# Fitting a Helical Minibinder to the Surface of YbeY

A surface that mixes charged and hydrophobic side chains poses a chemical problem: a binder must cover the nonpolar patches without stripping water from polar groups and leaving them unpaired. The site considered here, on the endoribonuclease YbeY of Pseudomonas putida, combines largely polar strands, a helical edge, and a loop in which aspartates lie among nonpolar residues. The binder is a 66-residue miniprotein. Every structure and binding outcome below is predicted by computation, not measured.

Target sequence: MLELDIQRATDAATPEDAALRRWCELALRQRSADSEMTIRLVDEAEGRELNHTYRHKDYATNVLSFPADVPDELLDIPLLGDLVICVAVVEREAAEQGKSLEAHWAHLVIHGCLHLLGYDHIEDEEAEEMESLERELLAELGHPDPYADDETDSITH

Starting binder sequence: SVMRKVYLYQYLFGNSDSPRQAKVFVVLLKAYLENAKELTEEEREEVRRMYEEQKKKYEELVKANQ

Folding the sequences together gives this model.
Amino acid sequence: MLELDIQRATDAATPEDAALRRWCELALRQRSADSEMTIRLVDEAEGRELNHTYRHKDYATNVLSFPADVPDELLDIPLLGDLVICVAVVEREAAEQGKSLEAHWAHLVIHGCLHLLGYDHIEDEEAEEMESLERELLAELGHPDPYADDETDSITH
Amino acid sequence: SVMRKVYLYQYLFGNSDSPRQAKVFVVLLKAYLENAKELTEEEREEVRRMYEEQKKKYEELVKANQ
Repeated sequence: MLELDIQRATDAATPEDAALRRWCELALRQRSADSEMTIRLVDEAEGRELNHTYRHKDYATNVLSFPADVPDELLDIPLLGDLVICVAVVEREAAEQGKSLEAHWAHLVIHGCLHLLGYDHIEDEEAEEMESLERELLAELGHPDPYADDETDSITH
Repeated sequence: SVMRKVYLYQYLFGNSDSPRQAKVFVVLLKAYLENAKELTEEEREEVRRMYEEQKKKYEELVKANQ
């Protein structure tokens, strides 16, 4: 079972709670243990402040993933961690990249959840594994490959 | 550092109206007090103050949801 808390720290339009939950449950579907996580939906000012504080960058990013660093045995329900999503950045990216807003939301939520599960994309082989899973999960939702432009760029050099 | 994580959790959980999330933060603060080896005496005292404050918030939230 997933214990999902959704904090709306912005008045901007966001996906409904049911959609956010469905995307998280899909990303976590192989997990048998009960889990807790939070999604905080923020404006650009808050997103910039957090990205500066925790990543040392002076701009807002789309999703910040904070995996839990507390041993699971200390909690009744394991804390996976938390996602902070900057709504304005998600909207801008979807428009700039020509993606449907829902597809872009789904991708970023799934991406954040995979980071909380310990997936990493620092090295090329790990990035390919994570991106392949993301494509698979988005395809189950009926959404196109979120990395298609990367393939197009590789072909056209 | 441990203190940057403590401040992150204060940010994420300290503003929650959920008794469940408030309890999670109480547990996290207690875990850091018992297990974090890097805390200075000043930092440990600050975490202890945060722990006592969060316990009070949790108790207030439980009463508010009766």

Two binder helices form the interface. Helix 1 reaches Tyr54 on the target's helical edge and the strand residues Arg40, Phe66 and Asp82. Helix 2 runs from the target's strand residues Glu3, Asp5 and Glu36 to its loop residues Val70 and Leu75. Each trial is compared with the baseline, the best design up to that point.

## Helix 2 and the interface margins

Trial 1 combines Y7F/Y32I and is predicted to diminish binding. In the baseline, Tyr7 on binder helix 1 only grazes the target's Tyr54, and Tyr32 on helix 2 brushes its Asp69 and Val70. Both mutations remove a hydroxyl, and the second also removes a ring. The variant cannot be placed reliably on the target, so its contacts offer no explanation, and neither mutation is kept.

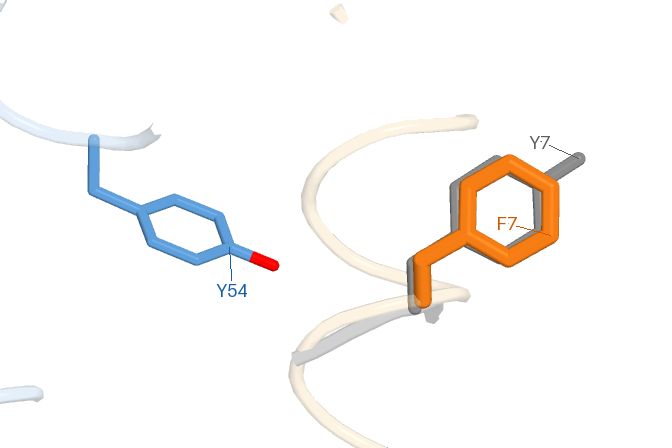
Y7F is shown beside target Tyr54, with the old side chain in gray, the new one in orange and the target residue in blue. Throughout, dashed lines are the polar contacts of just the one model drawn; the text counts only contacts that most of the models share.

V27W, in trial 2, is expected to hurt. The binder's Val27, on helix 2, rests against Leu75 of the target loop. A bulky indole may fit poorly where a compact valine sits, although the variant's binding geometry is too uncertain to confirm this. Valine stays.

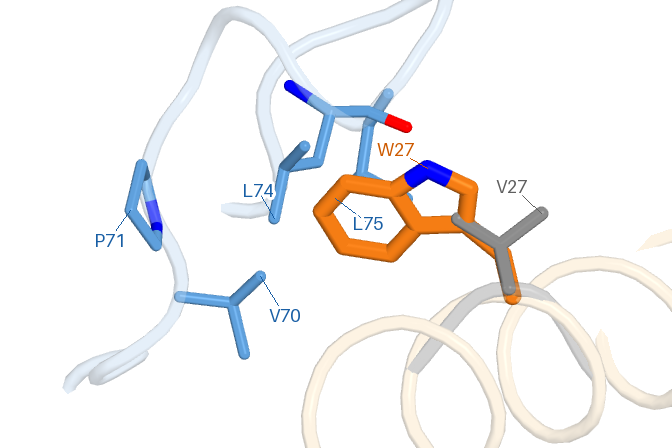
V27W is overlaid on the earlier design's pose, near target Val70, Pro71, Leu74 and Leu75.

Trial 3 introduces R20M/Y32F, which is predicted to diminish binding greatly. The binder's Arg20, on helix 2, lies against the target's Glu3 and forms a salt bridge with Glu36, while binder Tyr32 only skims the loop. Losing a positive charge beside two carboxylates is a plausible cause. However, the mutations come together and yield no dependable model of the complex, so neither can be singled out. The starting design remains the baseline.

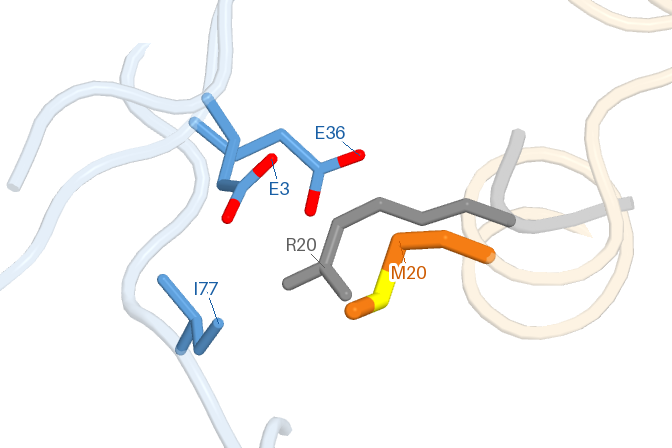
R20M is shown with target Glu3, Glu36 and Ile77.

## The aromatic patch, the loop and the strands

In trial 4, L8F is predicted to boost binding greatly. Like the leucine before it, Phe8 on binder helix 1 contacts the target's Tyr54 and Phe66 and hydrogen bonds to Tyr54 through its backbone. Nearby, binder Leu12 gains contact with target Thr38. Since position 8 keeps its partners, the likely benefit is fit: a broad, flat ring can cover two aromatic neighbors more fully than leucine does. L8F enters the baseline.

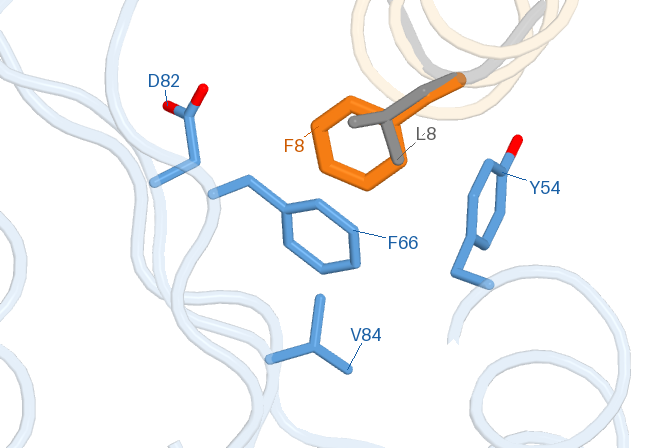
L8F is shown among target Tyr54, Phe66, Asp82 and Val84.

Trial 5 makes the mutation A31W, which is expected to help. Ala31 on binder helix 2 scarcely reaches the target's Leu74, whereas tryptophan spreads across Val70, Pro71 and Leu74. The larger side chain probably shields a nonpolar stretch of loop that a methyl group leaves exposed. Trp31 is carried forward.

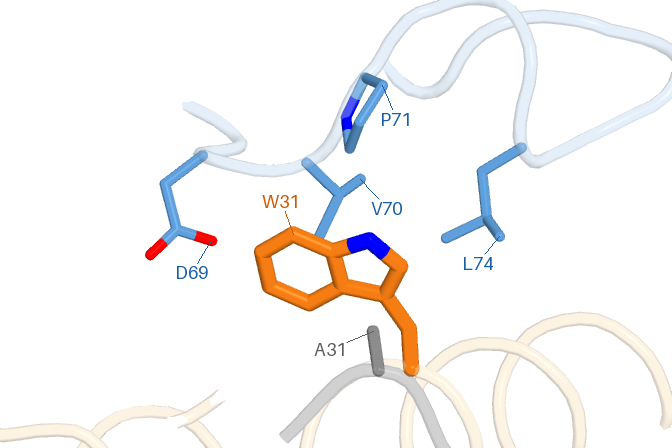
A31W appears beside target Asp69, Val70, Pro71 and Leu74.

With F13Y, trial 6 is predicted to boost binding. In the current baseline, Phe13 on binder helix 1 makes only glancing contact with the target's Thr38 and Asp82. Tyrosine hydrogen bonds to both and settles against Asp82. The sole chemical difference is a hydroxyl, which suggests that this polar part of the strands favors a ring with a polar tip. The baseline now carries L8F/F13Y/A31W.

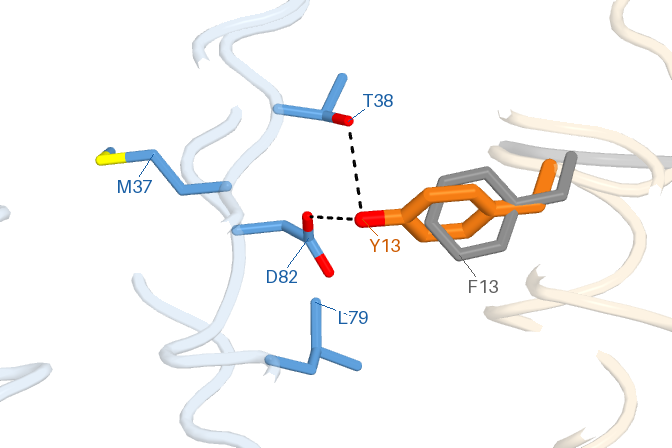
F13Y is drawn with target Met37, Thr38, Leu79 and Asp82.

## Along the loop and the helical edge

Trial 7, K5G, leaves predicted binding about the same. Lys5 on binder helix 1 lies against the target's Asp69 and forms a salt bridge with it, while glycine makes no lasting contact. An ion pair near solvent often contributes little, because water stabilizes the separated charges well, and that may be the case here. The baseline keeps lysine.

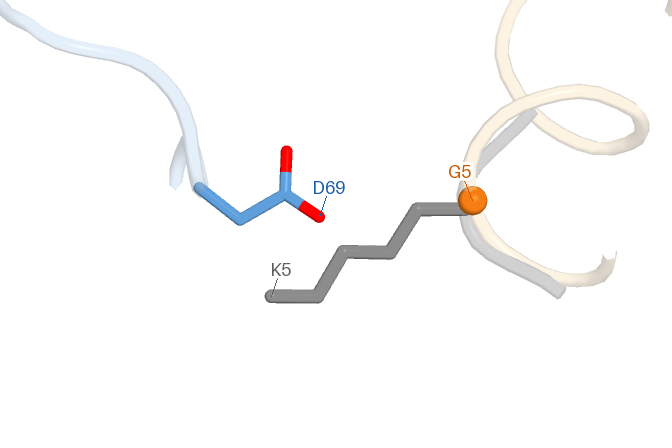
K5G is shown opposite target Asp69.

Y9N, in trial 8, is expected neither to help nor to hurt. Tyr9 on binder helix 1 rests on the target's Leu79, but asparagine finds no stable partner. Elsewhere, binder Phe8 gains contact with target Val84, and binder Arg20 gains a salt bridge to target Asp76, while the binder's Lys5 and Tyr13 lose some contacts. These shifts may offset one another. The mutation is not retained.

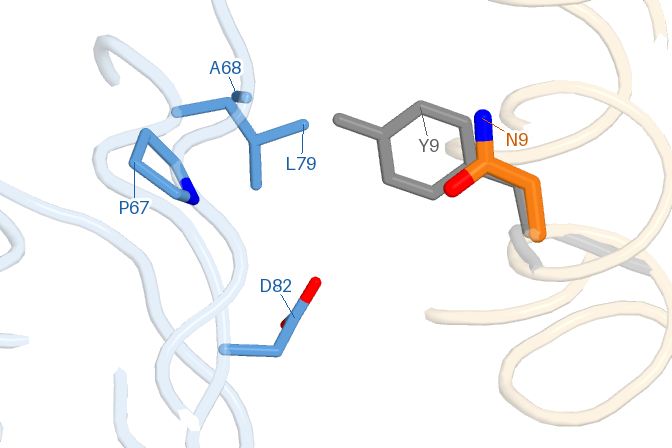
Y9N is shown near target Pro67, Ala68, Leu79 and Asp82.

Trial 9 tests W31Y, with essentially no change in predicted binding. Tyrosine covers the same target residues as tryptophan: Val70, Pro71 and Leu74. A single aromatic ring appears broad enough for this patch, so the indole itself is probably not required. Trp31 remains in the baseline.

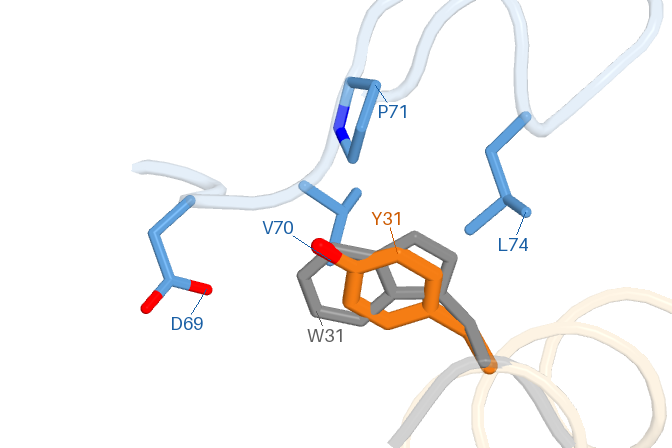
W31Y is drawn beside target Asp69, Val70, Pro71 and Leu74.

In trial 10, the charge reversal R4E is expected to make little difference. Arg4, near the start of binder helix 1, hydrogen bonds to the backbone of the target's Thr53 and uses its own backbone to bond to Tyr54. Glutamate retains only a light touch on Tyr54. Those bonds and the positive charge thus seem to add little on balance, and the baseline is unchanged.

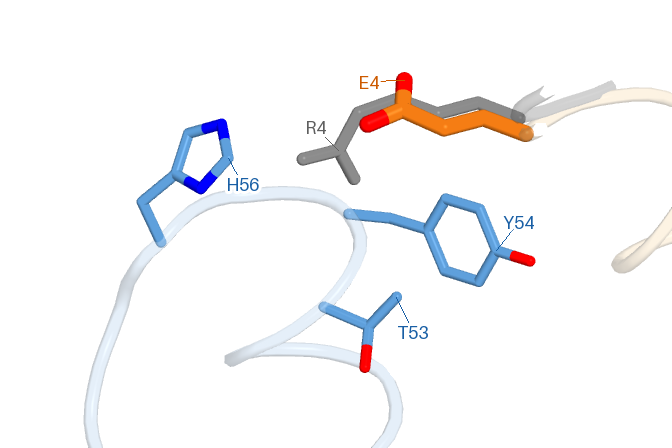
R4E appears with target Thr53, Tyr54 and His56.

## The strand surface around the target's Arg40

Trial 11 pairs Y7F/L12F and is predicted to diminish binding. Binder position 7 grazes the target's Tyr54 before and after. Leu12, on helix 1, sits against the target's Thr38, Arg40 and Asp82, whereas phenylalanine contacts Arg40 and Val84, keeping the backbone hydrogen bond to Gln7. Binder Tyr11 loses its bond to Arg40, and the backbones of binder residues 4 and 8 lose theirs to Tyr54. The larger ring may displace helix 1, though Y7F could contribute. Both are dropped.

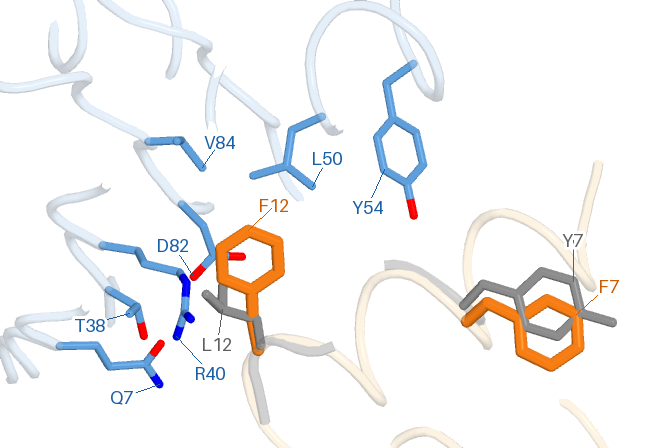
L12F and Y7F are shown with target residues including Thr38, Arg40, Tyr54 and Val84.

L12T/L28W, in trial 12, is expected to hurt severely. Binder Thr12 keeps the backbone bond to the target's Gln7 but gives up leucine's packing against Thr38, Arg40 and Asp82. On helix 2, Trp28 touches target Val70 as leucine did, yet neighboring Trp31 loses that contact. Binder Tyr13 also loses its bond to Thr38 and replaces Tyr9 against target Leu79. Too little nonpolar bulk at position 12, too much at 28, or both could be responsible. The baseline stands.

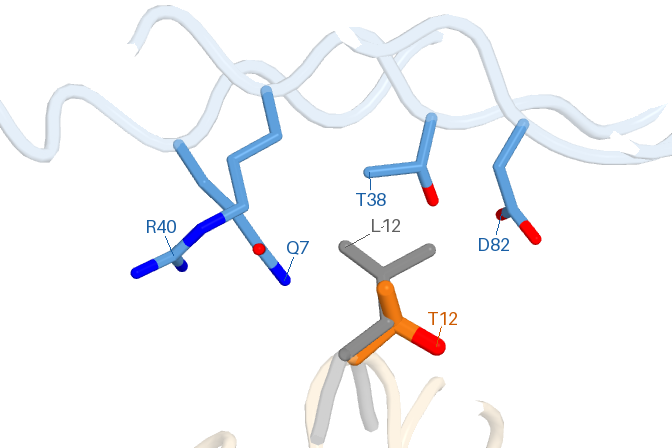
L12T is shown among target Gln7, Thr38, Arg40 and Asp82.

Trial 13 shortens two side chains with Y11A/V27A and is predicted to diminish binding. Tyr11 on binder helix 1 hydrogen bonds to the target's Arg40 and Glu46 and lies against both and Leu50. Alanine merely brushes Gln7 and Arg40. On helix 2, Val27 spans the target's Leu74 and Leu75, while alanine reaches only Leu74. The loss at position 11 looks more substantial, but the pair does not separate the two effects. Neither alanine is kept.

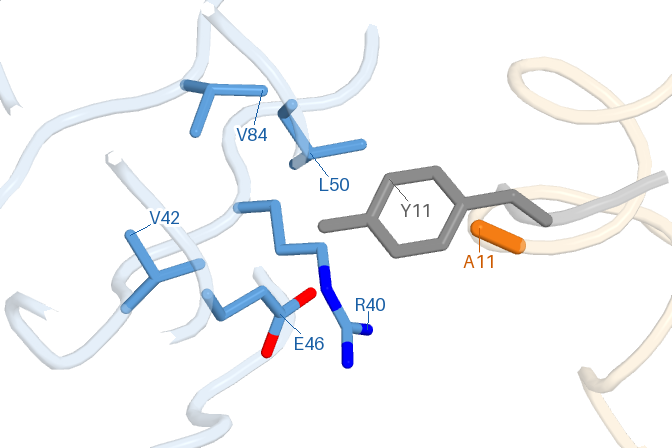
Y11A is drawn with target Arg40, Val42, Glu46, Leu50 and Val84.

## The target's Tyr54 region, loop and strands

In trial 14, R4Q leaves predicted binding much as it is. Glutamine reproduces arginine's hydrogen bond to the backbone of the target's Thr53, and the binder backbone still bonds to Tyr54. Positive, negative and neutral side chains all fare similarly, suggesting that charge matters little at position 4. The baseline does not change.

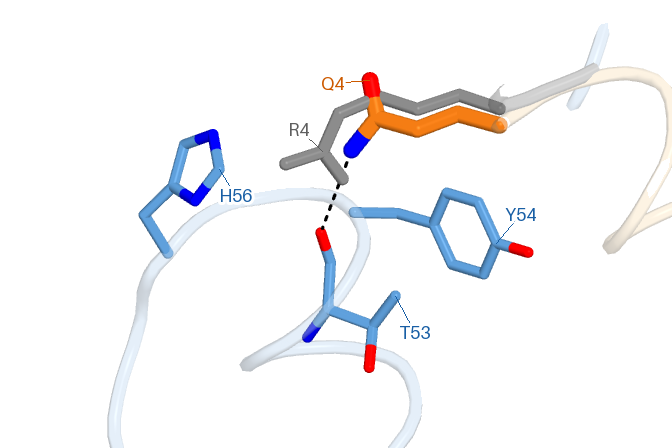
R4Q is shown near target Thr53, Tyr54 and His56.

Trial 15, W31M, is expected to hurt. Methionine still reaches the target's Pro71 and Leu74 but loses Val70. Polar contacts also rearrange: binder Lys23 gains a salt bridge to target Asp76, for example, while binder Gln21 loses a hydrogen bond to target Gln7. Taken with the alanine and tyrosine results, this suggests that the loop favors a broad, rigid ring over a small or flexible side chain. Tryptophan is retained.

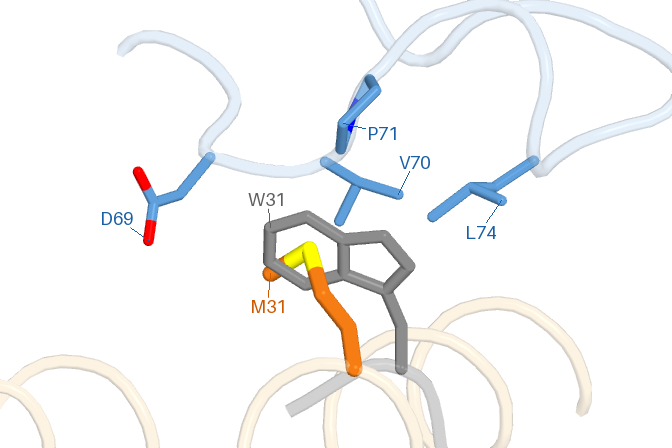
W31M appears beside target Asp69, Val70, Pro71 and Leu74.

Y7I, in trial 16, has no appreciable effect on predicted binding. Isoleucine, like tyrosine, makes only marginal contact with the target's Tyr54. Binder position 7 seems to lie at the fringe of the interface, where neither ring nor hydroxyl is essential. The mutation is not carried forward.

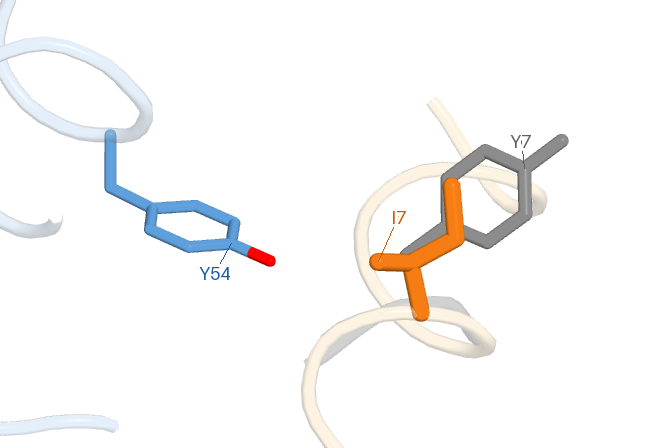
Y7I is shown next to target Tyr54.

Trial 17 combines Y7I/F8D and is predicted to diminish binding. Binder Ile7 has no persistent target contact. Asp8 still touches the target's Tyr54 and Phe66 and hydrogen bonds to Tyr54, but it lacks phenylalanine's contact with Asp82, and binder Leu12 loses target Thr38. Because Y7I alone is neutral, F8D is the likely cause. A small carboxylate presumably covers the aromatic patch poorly and may be repelled by Asp82. The baseline holds.

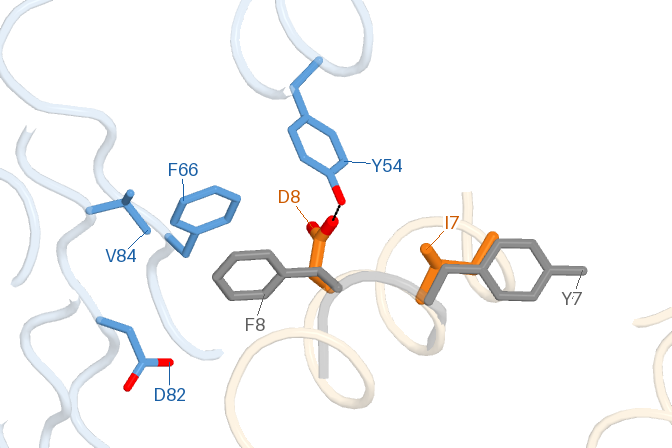
F8D and Y7I are drawn with target Tyr54, Phe66, Asp82 and Val84.

In trial 18, R4L/L12I is expected to help. Binder Leu4 gives up the bond to the target's Thr53 backbone but packs against Tyr54 and keeps its own backbone bond to that residue. Binder Ile12 preserves the backbone bond to target Gln7 and the packing against Thr38 and Arg40, while leaving Asp82. Elsewhere, binder Tyr9 exchanges target Leu79 for a hydrogen bond to Asp69, binder Arg20 exchanges target Glu3 for a salt bridge to Asp76, and binder Tyr13 loses its bond to Thr38. Nonpolar cover for Tyr54, a better-fitting branch at position 12, or both may explain the gain. The pair joins the baseline.

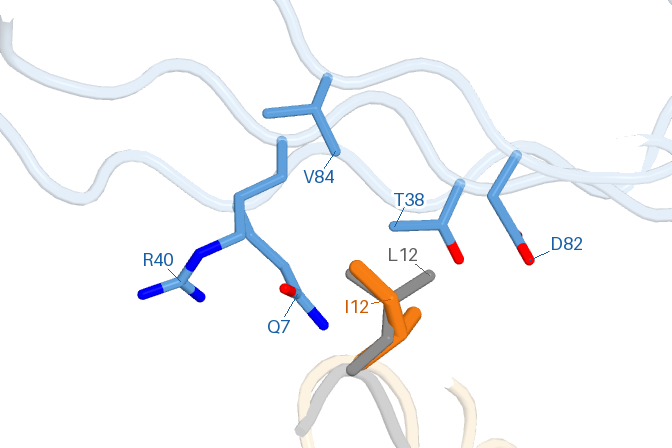
L12I is shown among target Gln7, Thr38, Arg40, Asp82 and Val84.

## The interface as a whole

The best design carries R4L/L8F/L12I/F13Y/A31W. Its interface is modelled with confidence, and it is predicted to bind far better than the starting design.

Final binder sequence: SVMLKVYFYQYIYGNSDSPRQAKVFVVLLKWYLENAKELTEEEREEVRRMYEEQKKKYEELVKANQ

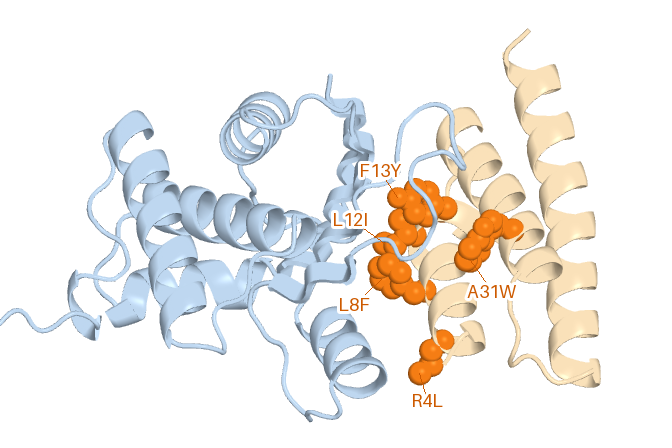
The final complex is shown with the target in pale blue, the binder in pale orange and the side chains that differ from the start as orange spheres.

On binder helix 1, the predictions favor phenylalanine at position 8 against the target's Tyr54 and Phe66, and tyrosine at 13 to hydrogen bond with its Asp82. Paired mutations give less direct support for tyrosine at 11, facing the target's Arg40 and Glu46, a medium-sized aliphatic residue at 12, and leucine at 4. Positions 5, 7 and 9 tolerate the single mutations tried.

On helix 2, they favor tryptophan or tyrosine at position 31, covering the target's Val70, Pro71 and Leu74, and valine at 27. More tentatively, they support leucine at 28 and arginine at 20, beside the target's Glu36 and Asp76.

The predictions argue against aspartate at position 8, tryptophan at 27, alanine or methionine at 31, and possibly a bulky or small polar residue at 12. Overall, they favor rings where the target offers broad nonpolar surface, hydroxyls where those rings meet carboxylates, and compact aliphatic side chains in between.